Engineer: The target is a DUF5672 domain-containing protein from Paenibacillus, possibly a single domain of it: MFFVNEAHRKNYESLLNFYASSLPSIEYEVACYILALPEVLKRIPEDHSIKLPFDWVHHWEDENDESTKRLSDAIFYMDDPYKHLVFAGMHMYNGEIFRLNSGLSTWNDTHFQVFIQACKIRGKL

The starting binder is an antibody Fv: VH: QVQLQESGPGLVKPSETLSLTCTVSGGSISSSKYRWTWIRQSPGKGLEWIGHILASGTAYYNPSLKSRLTISIDTSKTQFSLKLSSVTAADTAIYYCVREGRYKPEEIWGQGTMVTVSS VL: DIQMTQSPSSLSASVGDRVTITCQASQDVEKYVNWYQQKPGKAPKLLIYDASRLHTGVPSRFSGSGSGTDFTFTISSLQPEDIATYFCQHIFSPSLAFGGGTKVEIK

Predicted complex (target, then binder):
Amino acid sequence: MFFVNEAHRKNYESLLNFYASSLPSIEYEVACYILALPEVLKRIPEDHSIKLPFDWVHHWEDENDESTKRLSDAIFYMDDPYKHLVFAGMHMYNGEIFRLNSGLSTWNDTHFQVFIQACKIRGKL
Amino acid sequence: QVQLQESGPGLVKPSETLSLTCTVSGGSISSSKYRWTWIRQSPGKGLEWIGHILASGTAYYNPSLKSRLTISIDTSKTQFSLKLSSVTAADTAIYYCVREGRYKPEEIWGQGTMVTVSS
Amino acid sequence: DIQMTQSPSSLSASVGDRVTITCQASQDVEKYVNWYQQKPGKAPKLLIYDASRLHTGVPSRFSGSGSGTDFTFTISSLQPEDIATYFCQHIFSPSLAFGGGTKVEIK
Repeated sequence: MFFVNEAHRKNYESLLNFYASSLPSIEYEVACYILALPEVLKRIPEDHSIKLPFDWVHHWEDENDESTKRLSDAIFYMDDPYKHLVFAGMHMYNGEIFRLNSGLSTWNDTHFQVFIQACKIRGKL
Repeated sequence: QVQLQESGPGLVKPSETLSLTCTVSGGSISSSKYRWTWIRQSPGKGLEWIGHILASGTAYYNPSLKSRLTISIDTSKTQFSLKLSSVTAADTAIYYCVREGRYKPEEIWGQGTMVTVSS
Repeated sequence: DIQMTQSPSSLSASVGDRVTITCQASQDVEKYVNWYQQKPGKAPKLLIYDASRLHTGVPSRFSGSGSGTDFTFTISSLQPEDIATYFCQHIFSPSLAFGGGTKVEIK
């Protein structure tokens, strides 16, 4: 399995253990693989009100008013290549629309290897 | 009523530092609900985001300007400022300060100040 | 960085005409596009946010649509006071890039 560094691997194992009792699924494994990236994980709030892997991506000022939905600061200030890896992970996790050309236009070789490994996880390859 | 007003010299010599201050009146500048933003408009080239600063003091810069740019905030004076070093004629523009809402589409623009870079 | 490509750069139309301006983002920006009106000597004024939502006090003849990469701004019936330059902007990331602008004139 490809990891960008040792921290990515350790983060992945930790996230799998953290979520093992709630959502043991292939969608879940791909989510943890993406969230485990050091550049992604450092942006995720350390607050245990986060229930699902991608709950931190958007904020609502009023949960009952869709017009108040905004990108969270975590995603807004994230470097664009990692934003697109998060969006690709969301697509693989729950079917949210992702435009592959947007990712490919911003990814270097390492980012692309992460995307390919996520695809292998999601496809059980 | 919250109002923003740019101030600073209208003429700056090449290679010198452009320094602008935005004074905020009718409200505080300490809220985490806003970004304090500089935008410029050059003749014939349209609008360009320069950067912004949060009340915490964290600043974000346009990569094309980052090496020459400092944005700072002084909550006690209700001001935020721009310093752009080593200016050239390409930095001639109208400079706007803007309060942008982080969570709502609320924007308050200053009236703009013309800065000319010339010998 | 995300680029916004706006077209046309200028147009002339008669009072009462429907006017359409387009922007294309170089990356998916979801719905996070603003449209501004700028009259000579004035700061830009926000008209449309989140691609399609009218800002407070904006006349209903102004509208916007789109998501992802392709965005459209429309004036349903051009009025004399609508002579201005119009800009799109993404607010998806800190680069906050603007389109090049569209100057709208009356024939």

How does it sit?

Analyst: Structures and binding effects here are a prediction model's estimates, not measurements. Numbering is sequential along each chain.

Heavy-chain R35, H52 and Y60 and light-chain P94 gather around target F76 and Y77. Light-chain F92 rests against target L71, K83 and F87. Salt bridges join heavy-chain R102 and K104 to target D73 and E61, and light-chain D28 and D50 to target R99 and R70.

Engineer: What does heavy-chain R35→K do, in CDR-H1?

Analyst: Predicted binding is about the same, so the template stays. Arginine lies against target F76 and hydrogen-bonds to Y77, while lysine makes no lasting contact. New contacts from heavy-chain Y103 and K104 to target E61 and T68 may compensate.

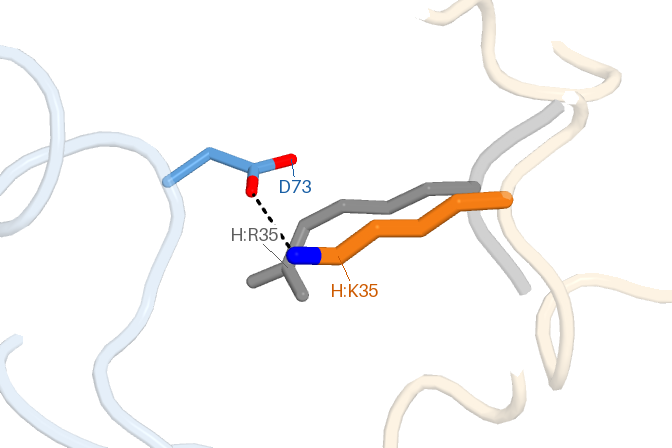
Heavy-chain R35→K near target D73, with the old side chain gray, the new one orange and the target blue. Each close-up shows one of several predicted models, with close polar atoms joined by dashes; some don't hold up in repeat predictions, and the text doesn't count them.

Engineer: And heavy-chain R35→Y?

Analyst: That design is predicted to bind worse. It has no reliable placement, so its contacts can't be read. Perhaps this spot accepts a flexible, positive side chain more readily than a rigid ring.

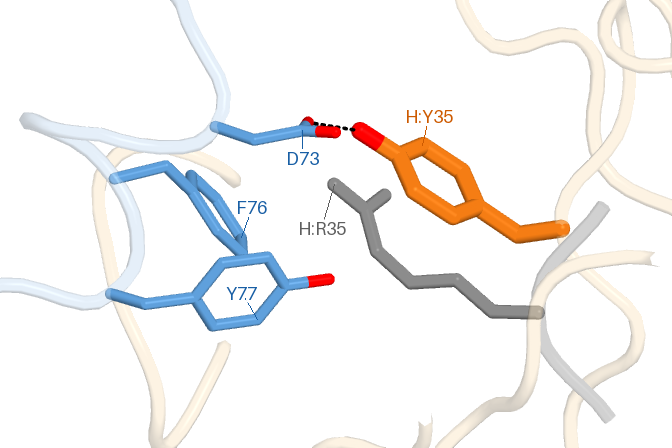
Heavy-chain R35→Y with target D73, F76 and Y77.

Engineer: What about light-chain F92→L, in CDR-L3?

Analyst: The prediction hardly moves, and the template keeps phenylalanine. Leucine loses target L71 but still meets K83 and F87, adding a backbone hydrogen bond to K83. The heavy chain also gains contacts, including a salt bridge from its K33 to target E61. A smaller hydrophobic residue seems adequate.

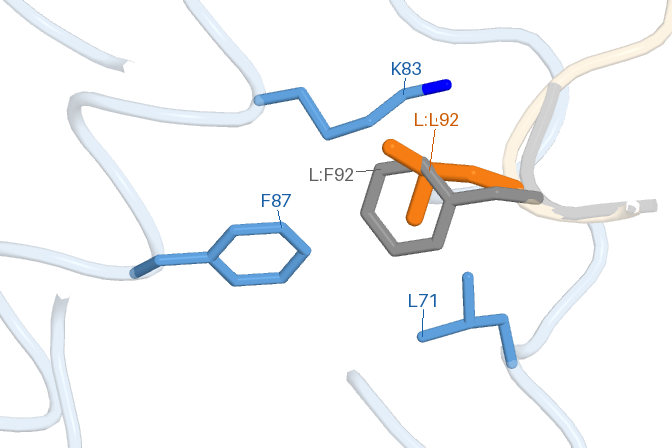
Light-chain F92→L with target L71, K83 and F87.

Engineer: Heavy-chain R102→H/P105→A with light-chain P94→A?

Analyst: Predicted binding holds level, and none is carried forward. In CDR-H3, histidine replaces the salt bridge to target D73 with a hydrogen bond, and position 105 still just grazes target R70. Light-chain A94 covers target F76 and Y77 as proline does. Keeping the same partners may explain the tie.

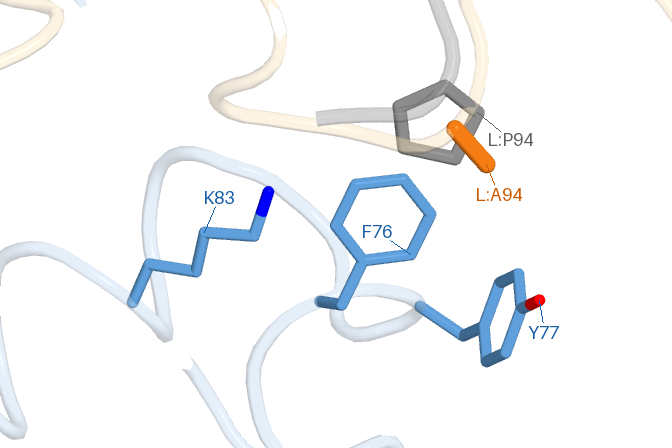
Light-chain P94→A with target F76, Y77 and K83.

Engineer: Light-chain Q27→F, in CDR-L1?

Analyst: There is no real change in predicted binding, so glutamine stays. It hydrogen-bonds to target H84, whereas the ring lies against target S105 and T106, apparently an even trade.

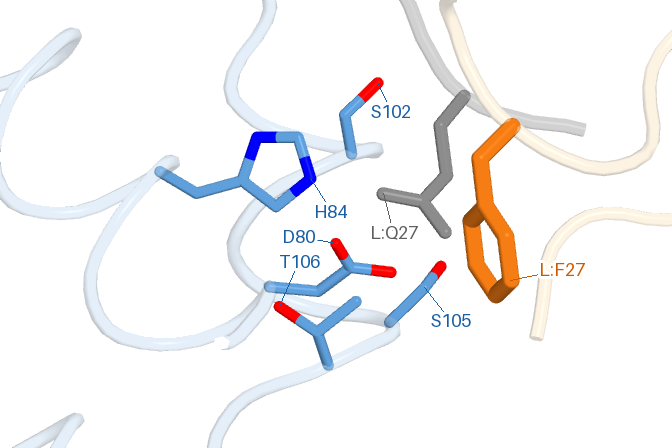
Light-chain Q27→F with target D80, H84, S102, S105 and T106.

Engineer: Light-chain I91→V, in CDR-L3?

Analyst: This is predicted to bind better and becomes the template. Valine is one carbon smaller, but both residues only brush target F76, so the contacts don't explain the gain.

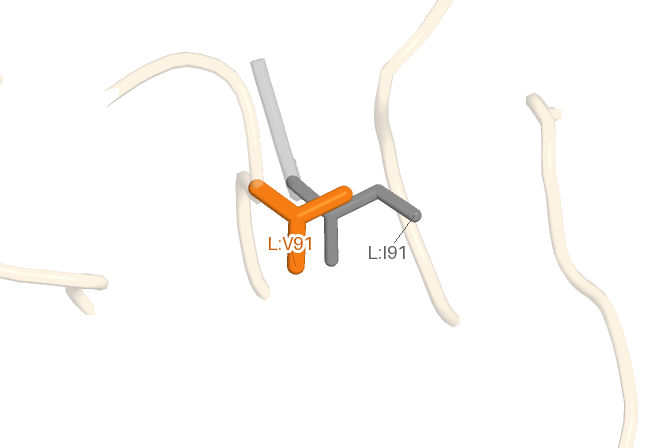
Light-chain I91→V, with no target residue close enough to draw.

Engineer: Light-chain L96→F, in the same loop?

Analyst: Worse binding is predicted, and leucine stays. It sits against target F76, while the phenylalanine design finds no dependable pose. The larger ring may not fit there.

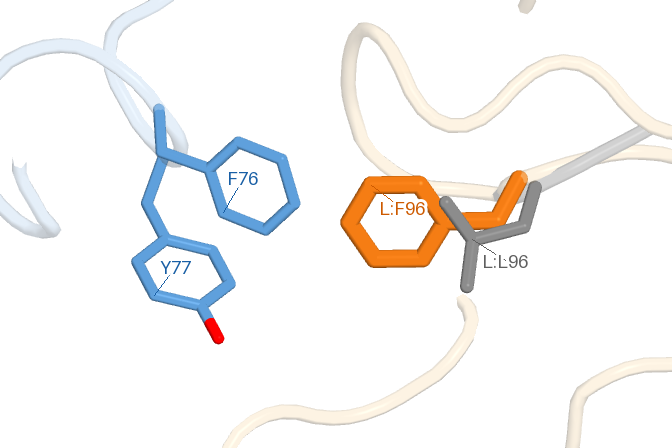
Light-chain L96→F with target F76 and Y77.

Engineer: Light-chain S93→Y?

Analyst: It is predicted to bind worse than the template. Serine lightly touches target F76, D80 and K83. Tyrosine lies against target F76 and Y77, but light-chain P94 loses target F76, light-chain F92 loses target F87, and light-chain Y49 loses target R70. The added bulk probably displaces its neighbours.

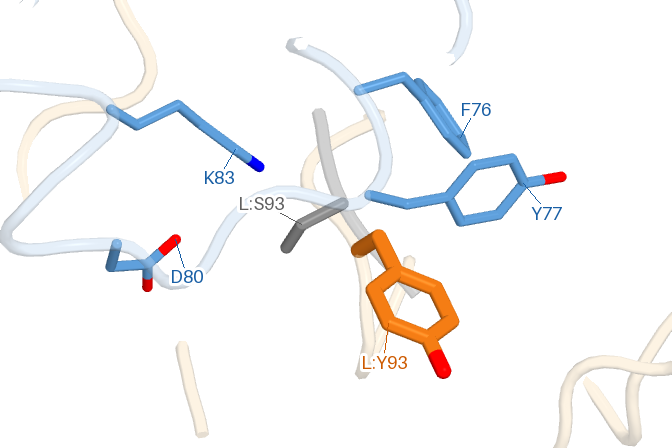
Light-chain S93→Y with target F76, Y77, D80 and K83.

Engineer: Heavy-chain E100→K with light-chain V91→I/S95→P?

Analyst: Together they are predicted to bind better, making a new template with isoleucine restored at light-chain 91. That residue still only skims target F76, and the other swapped positions have no lasting target contact before or after.

Elsewhere, light-chain S93 gains hydrogen bonds to target D80 and K83, and heavy-chain Y103 gains a backbone hydrogen bond to target R70. Light-chain D28 loses its bond to target S102, and light-chain Y49 its contact with target R70. The charge reversal in CDR-H3 or the stiffer proline in CDR-L3 might reshape the loops, but no single swap can be credited.

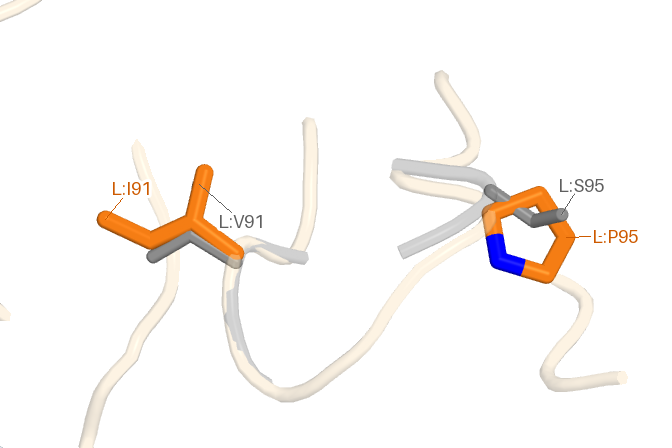
Light-chain V91→I/S95→P, with no target residue close enough to draw.

Engineer: Heavy-chain R35→F/Y103→F with light-chain L96→I?

Analyst: The combination is predicted to bind worse and is dropped. Heavy-chain F35 keeps target F76 but cannot make arginine's hydrogen bond to target Y77 or the salt bridge it has to target D73 in this template. Heavy-chain F103 retains target H59 and R70 and adds E61. Light-chain I96 draws back from target F76, and light-chain S93 loses target D80, though light-chain Q27 gains a bond to target H84. The ring at heavy-chain 35 is a plausible cause, given the tyrosine result, but it isn't isolated.

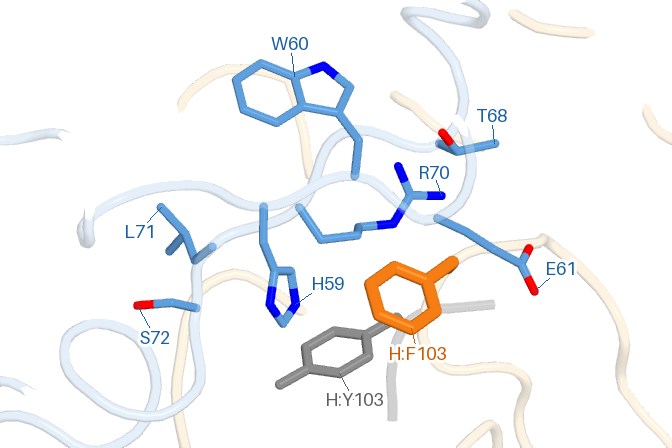
Heavy-chain Y103→F with target H59, W60, E61, T68, R70, L71 and S72.

Engineer: Light-chain D50→Q, in CDR-L2?

Analyst: Predicted binding gets worse, so aspartate stays. Its salt bridge to target R70 gives way to hydrogen bonds with R70 and the target's K69 backbone. A neutral amide seems a poor substitute for that charge pair.

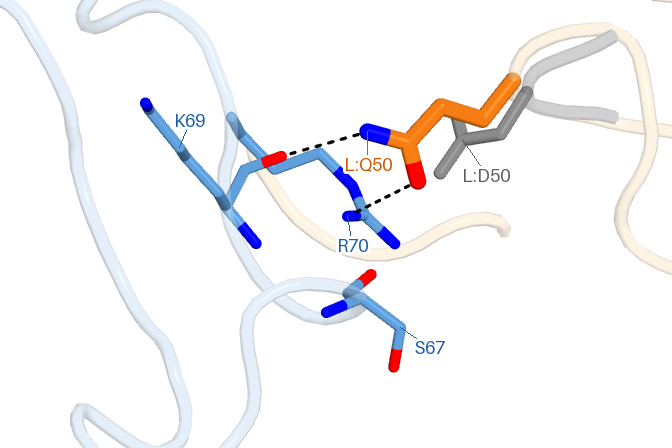
Light-chain D50→Q with target S67, K69 and R70.

Engineer: Light-chain E30→Q, in CDR-L1?

Analyst: The design is predicted to bind better and takes over as the template. Glutamate scarcely reaches target F87, while glutamine settles against it. With a similar shape and no charge, it likely pays less to shed water beside a hydrophobic ring.

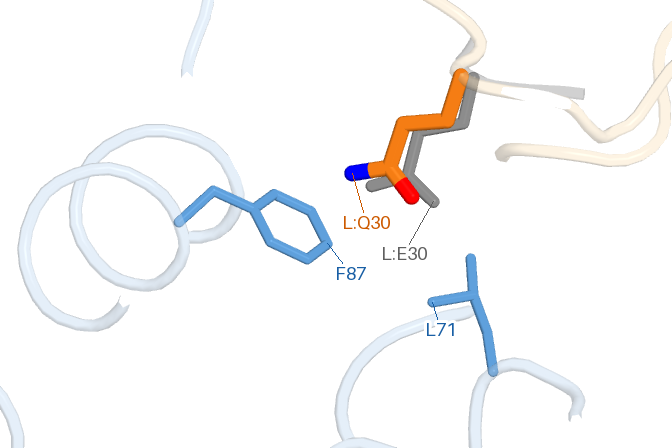
Light-chain E30→Q with target L71 and F87.

Engineer: Heavy-chain Y103→H/K104→V/P105→I?

Analyst: This CDR-H3 set is predicted to bind worse, leaving the template unchanged. Histidine keeps target R70, adds T68 and bonds to the S67 backbone, but gives up H59. Valine loses lysine's contact with target E61 and only grazes R70, and isoleucine lacks even proline's faint touch on R70. Losing target H59 and E61 may matter, though the swaps can't be separated.

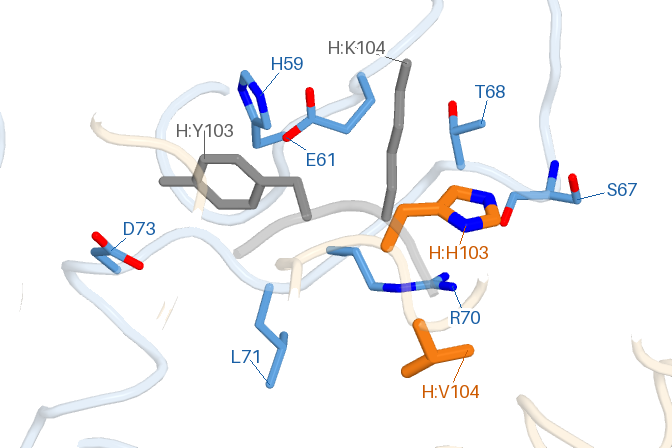
Heavy-chain Y103→H/K104→V with target H59, E61, S67, T68, R70, L71 and D73.

Engineer: Light-chain D50→E/R53→E/L96→I?

Analyst: It is predicted to bind far worse and is set aside. Light-chain E50 keeps the salt bridge to target R70, and light-chain I96 still meets target F76. Light-chain E53 has much less contact with target S67 than arginine does, and heavy-chain Y103 loses target R70. Extra negative charge near target E66 could contribute, but the contacts don't clearly account for so large a drop.

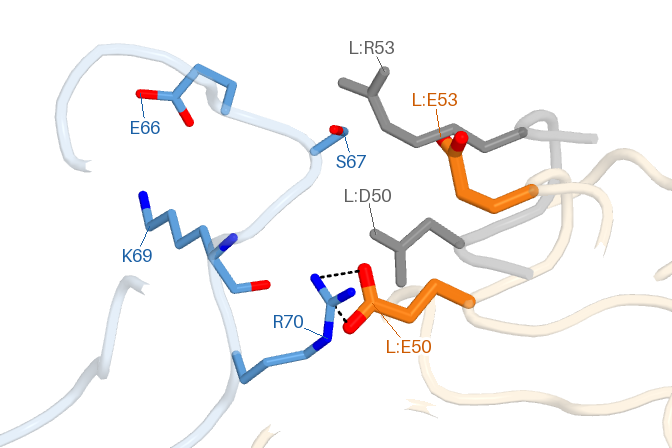
Light-chain D50→E/R53→E with target E66, S67, K69 and R70.

Engineer: Which design is best overall?

Analyst: The template carrying heavy-chain E100→K and light-chain E30→Q/S95→P: VH: QVQLQESGPGLVKPSETLSLTCTVSGGSISSSKYRWTWIRQSPGKGLEWIGHILASGTAYYNPSLKSRLTISIDTSKTQFSLKLSSVTAADTAIYYCVRKGRYKPEEIWGQGTMVTVSS VL: DIQMTQSPSSLSASVGDRVTITCQASQDVQKYVNWYQQKPGKAPKLLIYDASRLHTGVPSRFSGSGSGTDFTFTISSLQPEDIATYFCQHIFSPPLAFGGGTKVEIK

It is predicted to bind far better than the start, with moderate confidence in its interface.

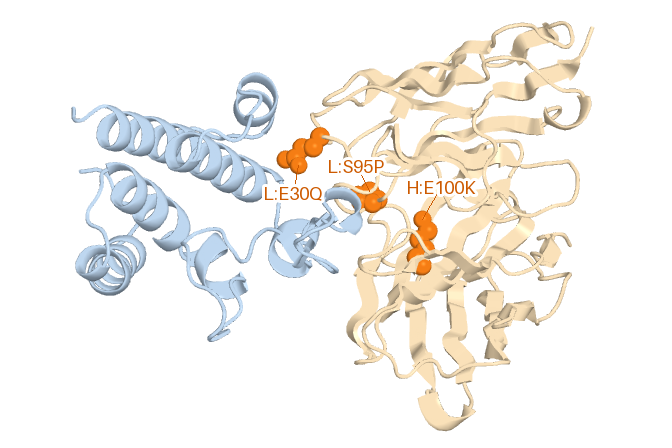
The final complex, target pale blue and binder pale orange, with side chains that differ from the start as orange spheres.

Engineer: So what does this target want?

Analyst: The predictions favor enclosing target F76 and Y77 with heavy-chain R35, H52 and Y60 and light-chain P94 and L96. Beside target F87, they favor a hydrophobic residue at light-chain 92 and a neutral glutamine at light-chain 30. A small, polar residue at light-chain 93 suits target D80 and K83.

Around these, the favored design pairs light-chain D50 and D28 with target R70 and R99, and heavy-chain R102 with target D73. Heavy-chain Y103 and K104 cover target H59 and E61. Heavy-chain K100 and light-chain P95 are supported only as part of a combination.

The predictions argue against aromatic rings at heavy-chain 35 or light-chain 93 and 96, and against neutralizing light-chain D50. Less certainly, they discourage replacing heavy-chain 103 to 105 together or making CDR-L2 more acidic.